# Fitting an antibody to an acidic edge on a DUF2188 protein

A surface crowded with carboxylates is a demanding place to bind. Covering those groups strips away their water, so an antibody has to repay them with hydrogen bonds or positive charges. The site on this DUF2188 domain-containing protein from Amycolatopsis added a complication: its acidic residues lay among arginines and aromatic rings.

Target sequence: MAEGDVHTYYEDGLWKNRVEGGRRASNTSPRRVDAVLAGRQIARKRRVGHFVHTPEGEVETERDFRPRRTER

Starting antibody Fv: VH: QVHLVQSGAEVKKPGASVKVSCKASGYISTNYFLHWVRQAPGQRLEWMGWINIGNGDTRYSQKFQDRVTITRDTSASTAYMELSSLRSEDTAVYYCALANIFSSGQAMDIWGQGTMVTVSS VL: DIVMTQSPDSLAVSLGERATINCKSSQNLSYEGSRRNYLAWYQQKPGQPPKLLFYWASNRASGVPDRFSGSGSGTDFTLTISSLQAEDVAVYYCHQSLRSPRTFGGGTKVEIK

Predicted complex (target, then binder):
Amino acid sequence: MAEGDVHTYYEDGLWKNRVEGGRRASNTSPRRVDAVLAGRQIARKRRVGHFVHTPEGEVETERDFRPRRTER
Amino acid sequence: QVHLVQSGAEVKKPGASVKVSCKASGYISTNYFLHWVRQAPGQRLEWMGWINIGNGDTRYSQKFQDRVTITRDTSASTAYMELSSLRSEDTAVYYCALANIFSSGQAMDIWGQGTMVTVSS
Amino acid sequence: DIVMTQSPDSLAVSLGERATINCKSSQNLSYEGSRRNYLAWYQQKPGQPPKLLFYWASNRASGVPDRFSGSGSGTDFTLTISSLQAEDVAVYYCHQSLRSPRTFGGGTKVEIK
Repeated sequence: MAEGDVHTYYEDGLWKNRVEGGRRASNTSPRRVDAVLAGRQIARKRRVGHFVHTPEGEVETERDFRPRRTER
Repeated sequence: QVHLVQSGAEVKKPGASVKVSCKASGYISTNYFLHWVRQAPGQRLEWMGWINIGNGDTRYSQKFQDRVTITRDTSASTAYMELSSLRSEDTAVYYCALANIFSSGQAMDIWGQGTMVTVSS
Repeated sequence: DIVMTQSPDSLAVSLGERATINCKSSQNLSYEGSRRNYLAWYQQKPGQPPKLLFYWASNRASGVPDRFSGSGSGTDFTLTISSLQAEDVAVYYCHQSLRSPRTFGGGTKVEIK
């Protein structure tokens, strides 16, 4: 399920974090690295996916902190 | 519900340009890419590029980079694709499609009806 | 460019029988450290635009019947129709959205035998 995933994205001169599903994380920074680190912390604690977008909106990287199912 | 309605069929001569419109009915948030995808008769779908509805940034397939321009008019809820220096192999149906930037793997889940462009001498 | 290769090119299946469509990508369709594959499936009926069936390889789009399933990971993906219905006659395309240019497979035409 992608519900609750965290997205780090660029808008209006600031890097921001939001949670997929309509709730917005209130992290903003003029620096990409700071927003990415904040977004990663949120996703890790919530055990969800973390998507980092280019300024144009494409997914650039993804980290997956969701609980693993039993591997086969 | 968002629907995409495209402009009507076009017949063009080689060397001309065509501009296809794609109008959204209903509300569109700024969190979308609008893609242009074409399909020549009997051929596979071919991605041409997208525009970020929210900020106007574009990305083009290298194949079309020199000939395609994608634009938008946010007040009219309309996007445009202009293809210049037309050749007979540009004969195709041209589709617009929406993909949410933040969900569903950015898959194209809303499609226009398609616009046939025929290039013949 | 990521090349998407579908097989077979066409498939004739009796009503109620299973149809299986394969898609291979020339590169892994996931980011390092991710379990998500940027692979979608589309259905296209004659004279109509494509319709999204699956995203992230196996996530069902709204309104897609249960007889459809998507599976696979990495470079190998499968779309299955467990019990073919008359309305399933269409061309099916896989599509990758990991890298530009976004690319489609060659399509698999499904017909009733």

Every structure and every effect on binding described here was computed by a predictive model, and none was measured. Numbering runs sequentially along each chain. Antibody residues are labelled heavy or light, and unlabelled residues belong to the target. Each variant was built on and compared with the template, the best design up to that point.

## Variant 1

Light S34D replaced a serine that lay against E62 and hydrogen-bonded to it. Predicted affinity worsened sharply, and the model could not place the antibody reliably. The mutation probably traded a hydrogen-bond donor for a negative charge beside a glutamate, with D64 also nearby.

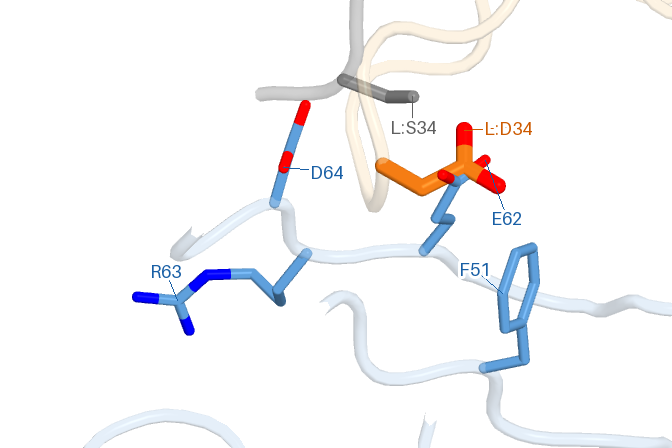
Light S34D, laid onto the template's pose near E62 and D64, with the old side chain gray, the new one orange and target residues blue. These views use one predicted model apiece and draw its polar contacts as dashes; the text follows the consensus of the predictions, so the two can differ.

## Variant 2

Next came heavy D57N + light R35W + light R36E + light S100K. Heavy D57 had sat against the like-charged E56. Light R35 had formed a salt bridge with D64, light R36 had paired with D5 and E62, and light S100 had hydrogen-bonded to E58.

Given these mutations, the model expected greatly diminished binding. No dependable structure emerged, but removing both arginines and putting a glutamate among acids was a plausible cause.

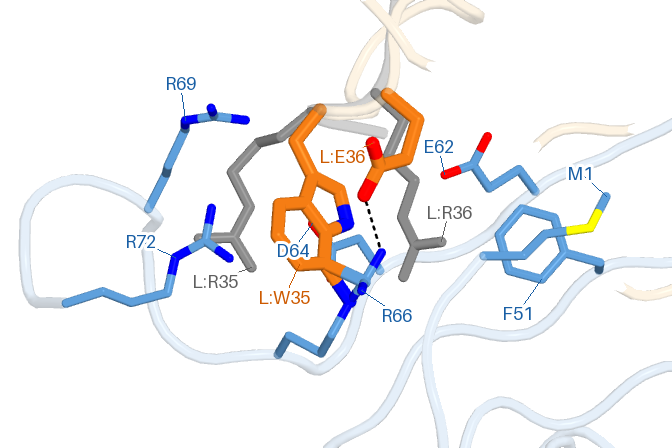
Light R36E and light R35W near F51, E62, D64 and R66.

## Variant 3

This variant carried heavy N31G + heavy F33L + light Y31F + light R36K. Heavy N31 had grazed R18, and heavy F33 had covered G57 and E58. Light Y31 had lain along V59 through E62, hydrogen-bonding to the V59 backbone, while light R36 had bridged D5 and E62.

Predicted affinity fell. The glycine made no lasting contact, the leucine only brushed E56, the phenylalanine lacked the V59 bond, and the lysine kept a salt bridge only to D5. These losses apparently outweighed new hydrogen bonds elsewhere.

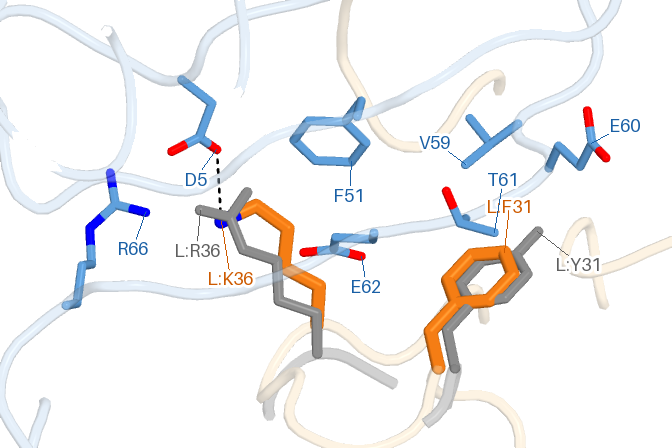
Light R36K and light Y31F beside D5, F51, V59 and E62.

## Variant 4

Heavy N31Y alone changed the asparagine at the fringe of R18. Computed affinity improved, and this became the template. The tyrosine rested against E11 and R18 and hydrogen-bonded to E11. Its long ring probably closed a gap, offering a flat face to the charged side chains and a donor to the carboxylate.

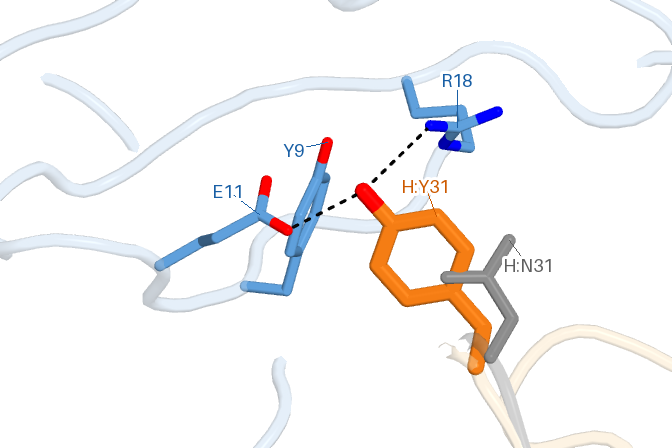
Heavy N31Y beside Y9, E11 and R18.

## Variant 5

Heavy N52S + heavy I101Q changed an asparagine bonded to the E56 backbone and an isoleucine touching G57. The model expected much weaker binding.

The glutamine gained a hydrogen bond to H53, but the serine lost hold of the target, and neighbouring contacts with E56 and E58 disappeared. A looser grip on that turn may have been responsible.

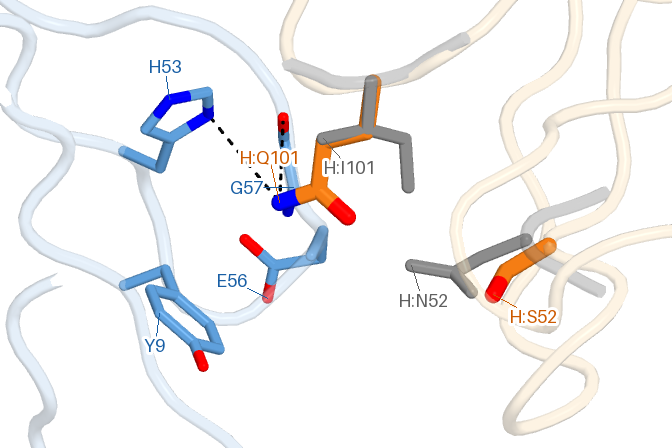
Heavy I101Q and heavy N52S near H53, E56 and G57.

## Variant 6

Heavy Y31G + light Y31F replaced the tyrosines that hydrogen-bonded to E11 and the V59 backbone, respectively. With this pair, predicted affinity dropped steeply.

The glycine left E11 and R18 uncovered. The phenylalanine still lay along the target but had no hydroxyl to donate. The heavy-chain loss fitted variant 4, although the light mutation may have contributed.

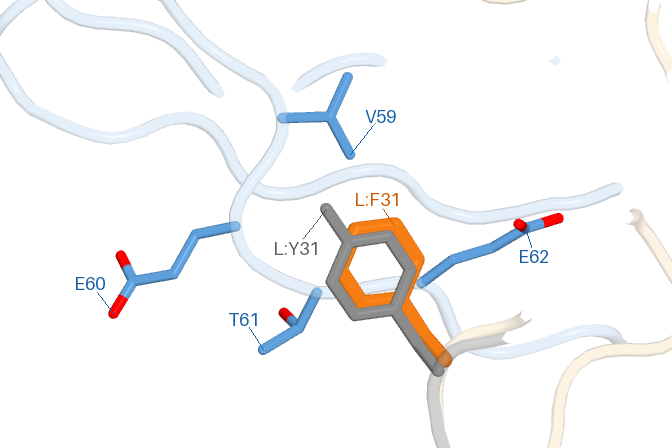
Light Y31F alongside V59, E60, T61 and E62.

## Variant 7

The mutations were heavy Y31W + heavy N55H + heavy Q106T + light R102Y. Heavy Y31 had engaged E11 and R18, heavy N55 had skimmed P55, heavy Q106 had bonded to the G57 backbone, and light R102 had paired with E58.

Modelled affinity worsened. The tryptophan kept the E11 bond and the histidine bonded to the Y10 and P55 backbones, but the threonine fell out of contact. Light Y102 offered E58 only a neutral hydrogen bond, perhaps a poor substitute for a salt bridge.

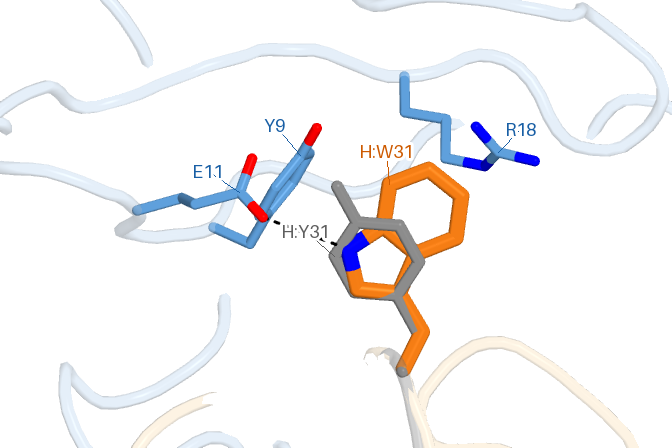
Heavy Y31W beside Y9, E11 and R18.

## Variant 8

This variant combined heavy F102Y + light S34K + light R35H + light S100K. Heavy F102 had nestled among H7, Y9, R18 and H53. Light S34 and light R35 had held E62 and D64, while light S100 had only brushed E58.

The model expected far poorer binding and found no trustworthy arrangement. The cause remained unclear, but adding lysines near acids was evidently no guarantee of a better prediction.

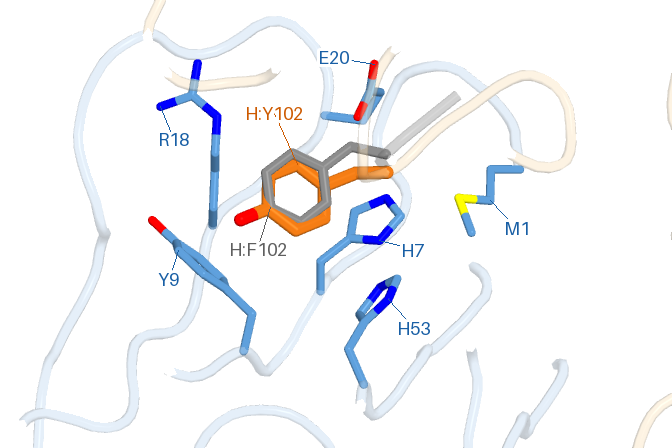
Heavy F102Y among H7, Y9, R18, E20 and H53.

## Variant 9

Light Y31R + light R102K changed the tyrosine bonded to the V59 backbone and the arginine paired with E58. Predicted affinity rose, and both mutations entered the template.

The new arginine preserved the backbone bond, the lysine preserved the salt bridge, and heavy N55 gained a bond to the P55 backbone. Extra positive charge near E60 and E62 may have helped, though neither mutation was tested alone.

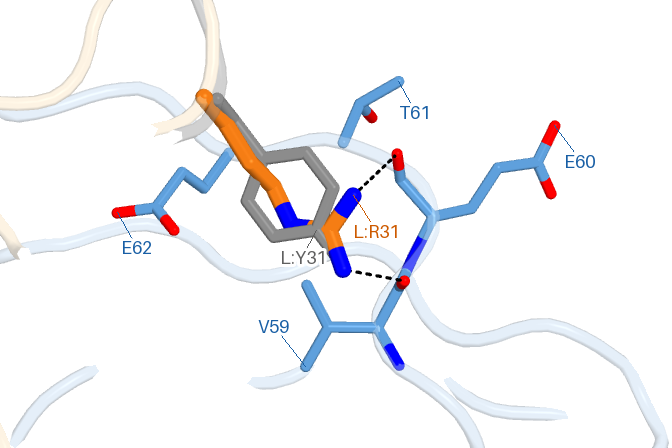
Light Y31R alongside V59, E60, T61 and E62.

## Variant 10

Heavy N55I + light R35Q replaced the donor to the P55 backbone and an arginine that held both D64 and the R66 backbone. Computed affinity declined.

The isoleucine leaned on E56, and the glutamine made only glancing contact with D64 and R68. Easing the repulsion from R66 and R68 apparently did not repay the lost polar bonds.

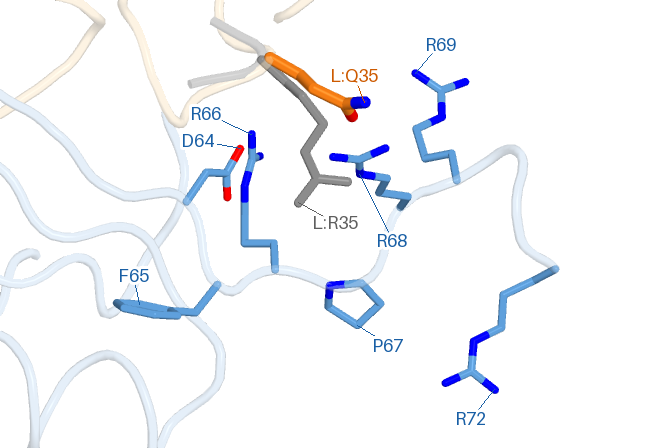
Light R35Q near D64, R66, P67 and R68.

## Variant 11

Next was heavy G54N + heavy D57Y + heavy S104T + light W56M. Heavy G54 and heavy S104 had made no persistent contact, heavy D57 had faced E56, and light W56 had rested on F51.

The model expected improved binding, so all of these were carried forward. The asparagine hydrogen-bonded to E11, the threonine did so to D5, and the tyrosine covered E56 without repelling it. Together, these gains seemed to outweigh lost contacts with F51 and G57.

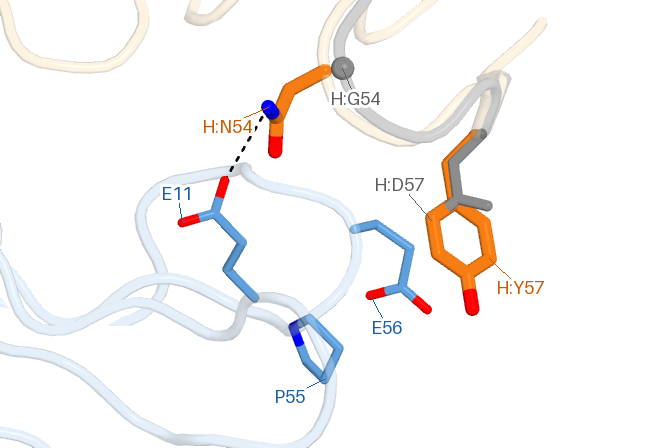
Heavy D57Y and heavy G54N near E11, P55 and E56.

## Variant 12

Heavy Y31K + heavy F102L + heavy T104I + light R35G altered the residues that held E11, the patch around H7, D5 and D64, respectively. Predicted affinity fell a long way.

The lysine formed a salt bridge with E11, and the leucine kept the phenylalanine's neighbours. However, the isoleucine could not hydrogen-bond to D5, the glycine scarcely reached D64, and heavy N54 let go of E11. Those losses, or the missing aromatic rings, could have explained the drop.

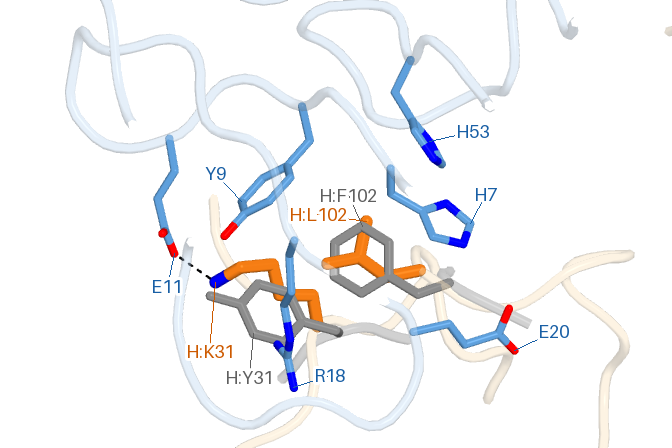
Heavy F102L and heavy Y31K near H7, Y9, E11, R18 and H53.

## Variant 13

This variant carried heavy Y31G + heavy I101V + light R31Y + light R35G. Heavy Y31 had covered E11 and R18, and heavy I101 had lightly touched H7, H53 and G57. The light arginines had held the V59 backbone and D64.

Modelled affinity worsened. The valine settled against H53 and the restored tyrosine kept the V59 bond. The glycines gave up nearly all their predecessors' contacts, a likely cost, and hydrogen bonds to D5, H7 and P55 also vanished.

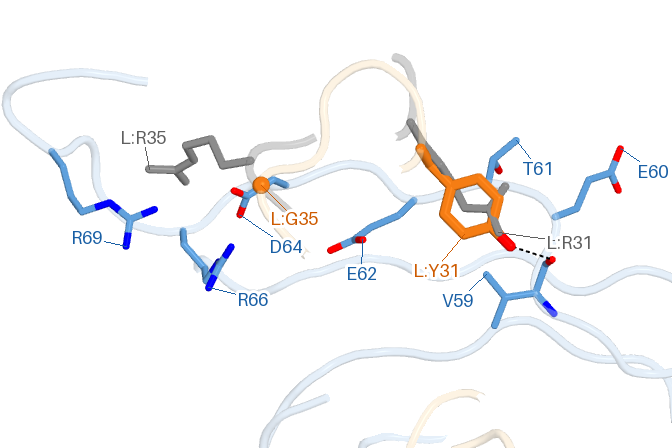
Light R31Y and light R35G near V59, E62, D64 and R66.

## Variant 14

The mutations were heavy F33H + heavy Y57K + light R31T + light R36A. Heavy F33 had covered G57 and E58, heavy Y57 had covered E56, light R31 had bonded to V59, and light R36 had bridged D5 and E62.

The model expected much diminished binding. The histidine bonded to the E56 backbone and the threonine to E62, but the lysine touched E56 without forming a salt bridge. The alanine abandoned both of light R36's salt bridges, probably an expensive loss.

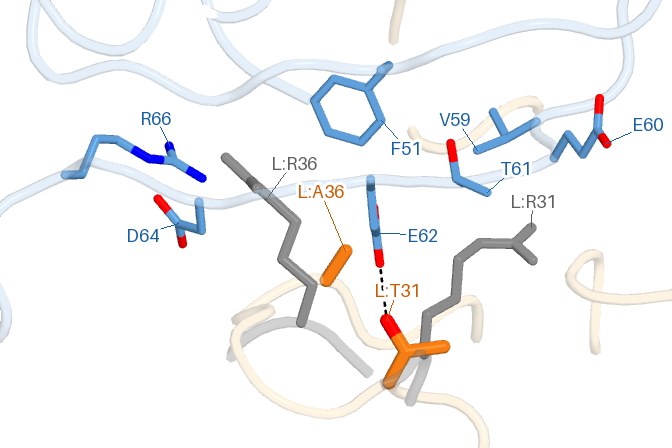
Light R36A and light R31T near F51, V59 and E62.

## Variant 15

Heavy F102Y + light R36H changed the ring among H7, Y9, R18 and H53 and the arginine spanning D5 and E62. Predicted affinity fell.

The tyrosine kept the phenylalanine's contacts. The histidine hydrogen-bonded to E62 but formed no salt bridge, making this short, mostly neutral side chain the likelier cause.

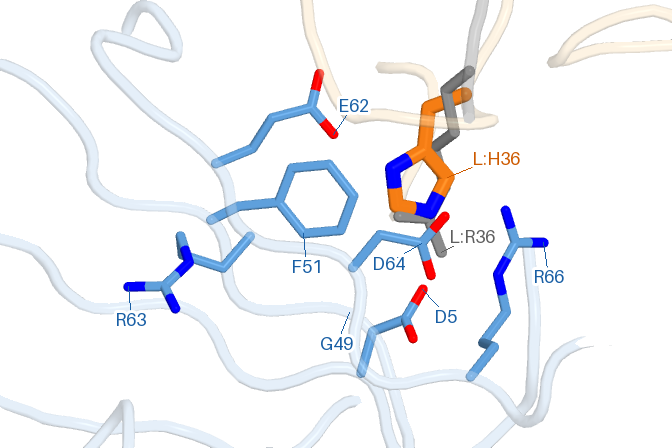
Light R36H near D5, F51, E62 and D64.

## What this target wants from a binder

The best design was variant 11, which carried heavy N31Y + G54N + D57Y + S104T and light Y31R + W56M + R102K. Its interface was modelled with confidence, and its predicted binding far exceeded that of the starting antibody.

Final sequence: VH: QVHLVQSGAEVKKPGASVKVSCKASGYISTYYFLHWVRQAPGQRLEWMGWININNGYTRYSQKFQDRVTITRDTSASTAYMELSSLRSEDTAVYYCALANIFSTGQAMDIWGQGTMVTVSS VL: DIVMTQSPDSLAVSLGERATINCKSSQNLSREGSRRNYLAWYQQKPGQPPKLLFYMASNRASGVPDRFSGSGSGTDFTLTISSLQAEDVAVYYCHQSLRSPKTFGGGTKVEIK

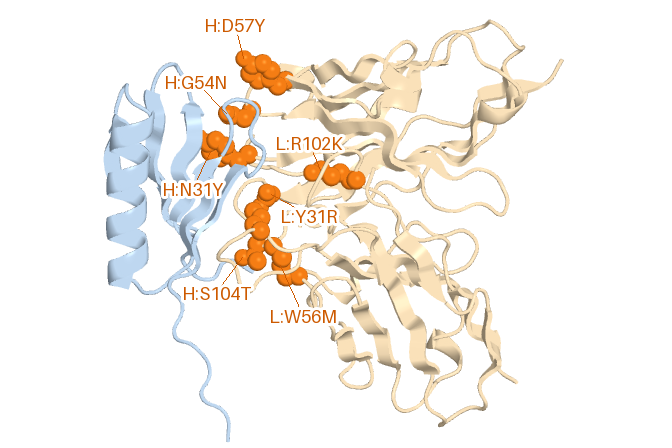
The final complex, with the target pale blue, the antibody pale orange and side chains that differ from the start shown as orange spheres.

The predictions favored positive charges placed where they could pair with acids: light R35 with D64, light R36 with D5 and E62, and heavy R59 and light K102 with E58. They favored small neutral donors at light S34, heavy N54 and heavy T104, along with side chains that could bond to exposed backbone at heavy N52, heavy N55 and light R31.

Aromatic rings supplied the broad contacts. Heavy Y31 against E11 and R18 was the only predicted gain traced to a single mutation. Heavy F102 covered the patch around H7, while heavy F33, W50 and Y57 lined the turn from E56 to E58.

The predictions argued against an acid at light 34, glycine at heavy 31, and replacing light R35 or R36. Only the first was tested alone, so the other warnings rested on patterns across combined mutations.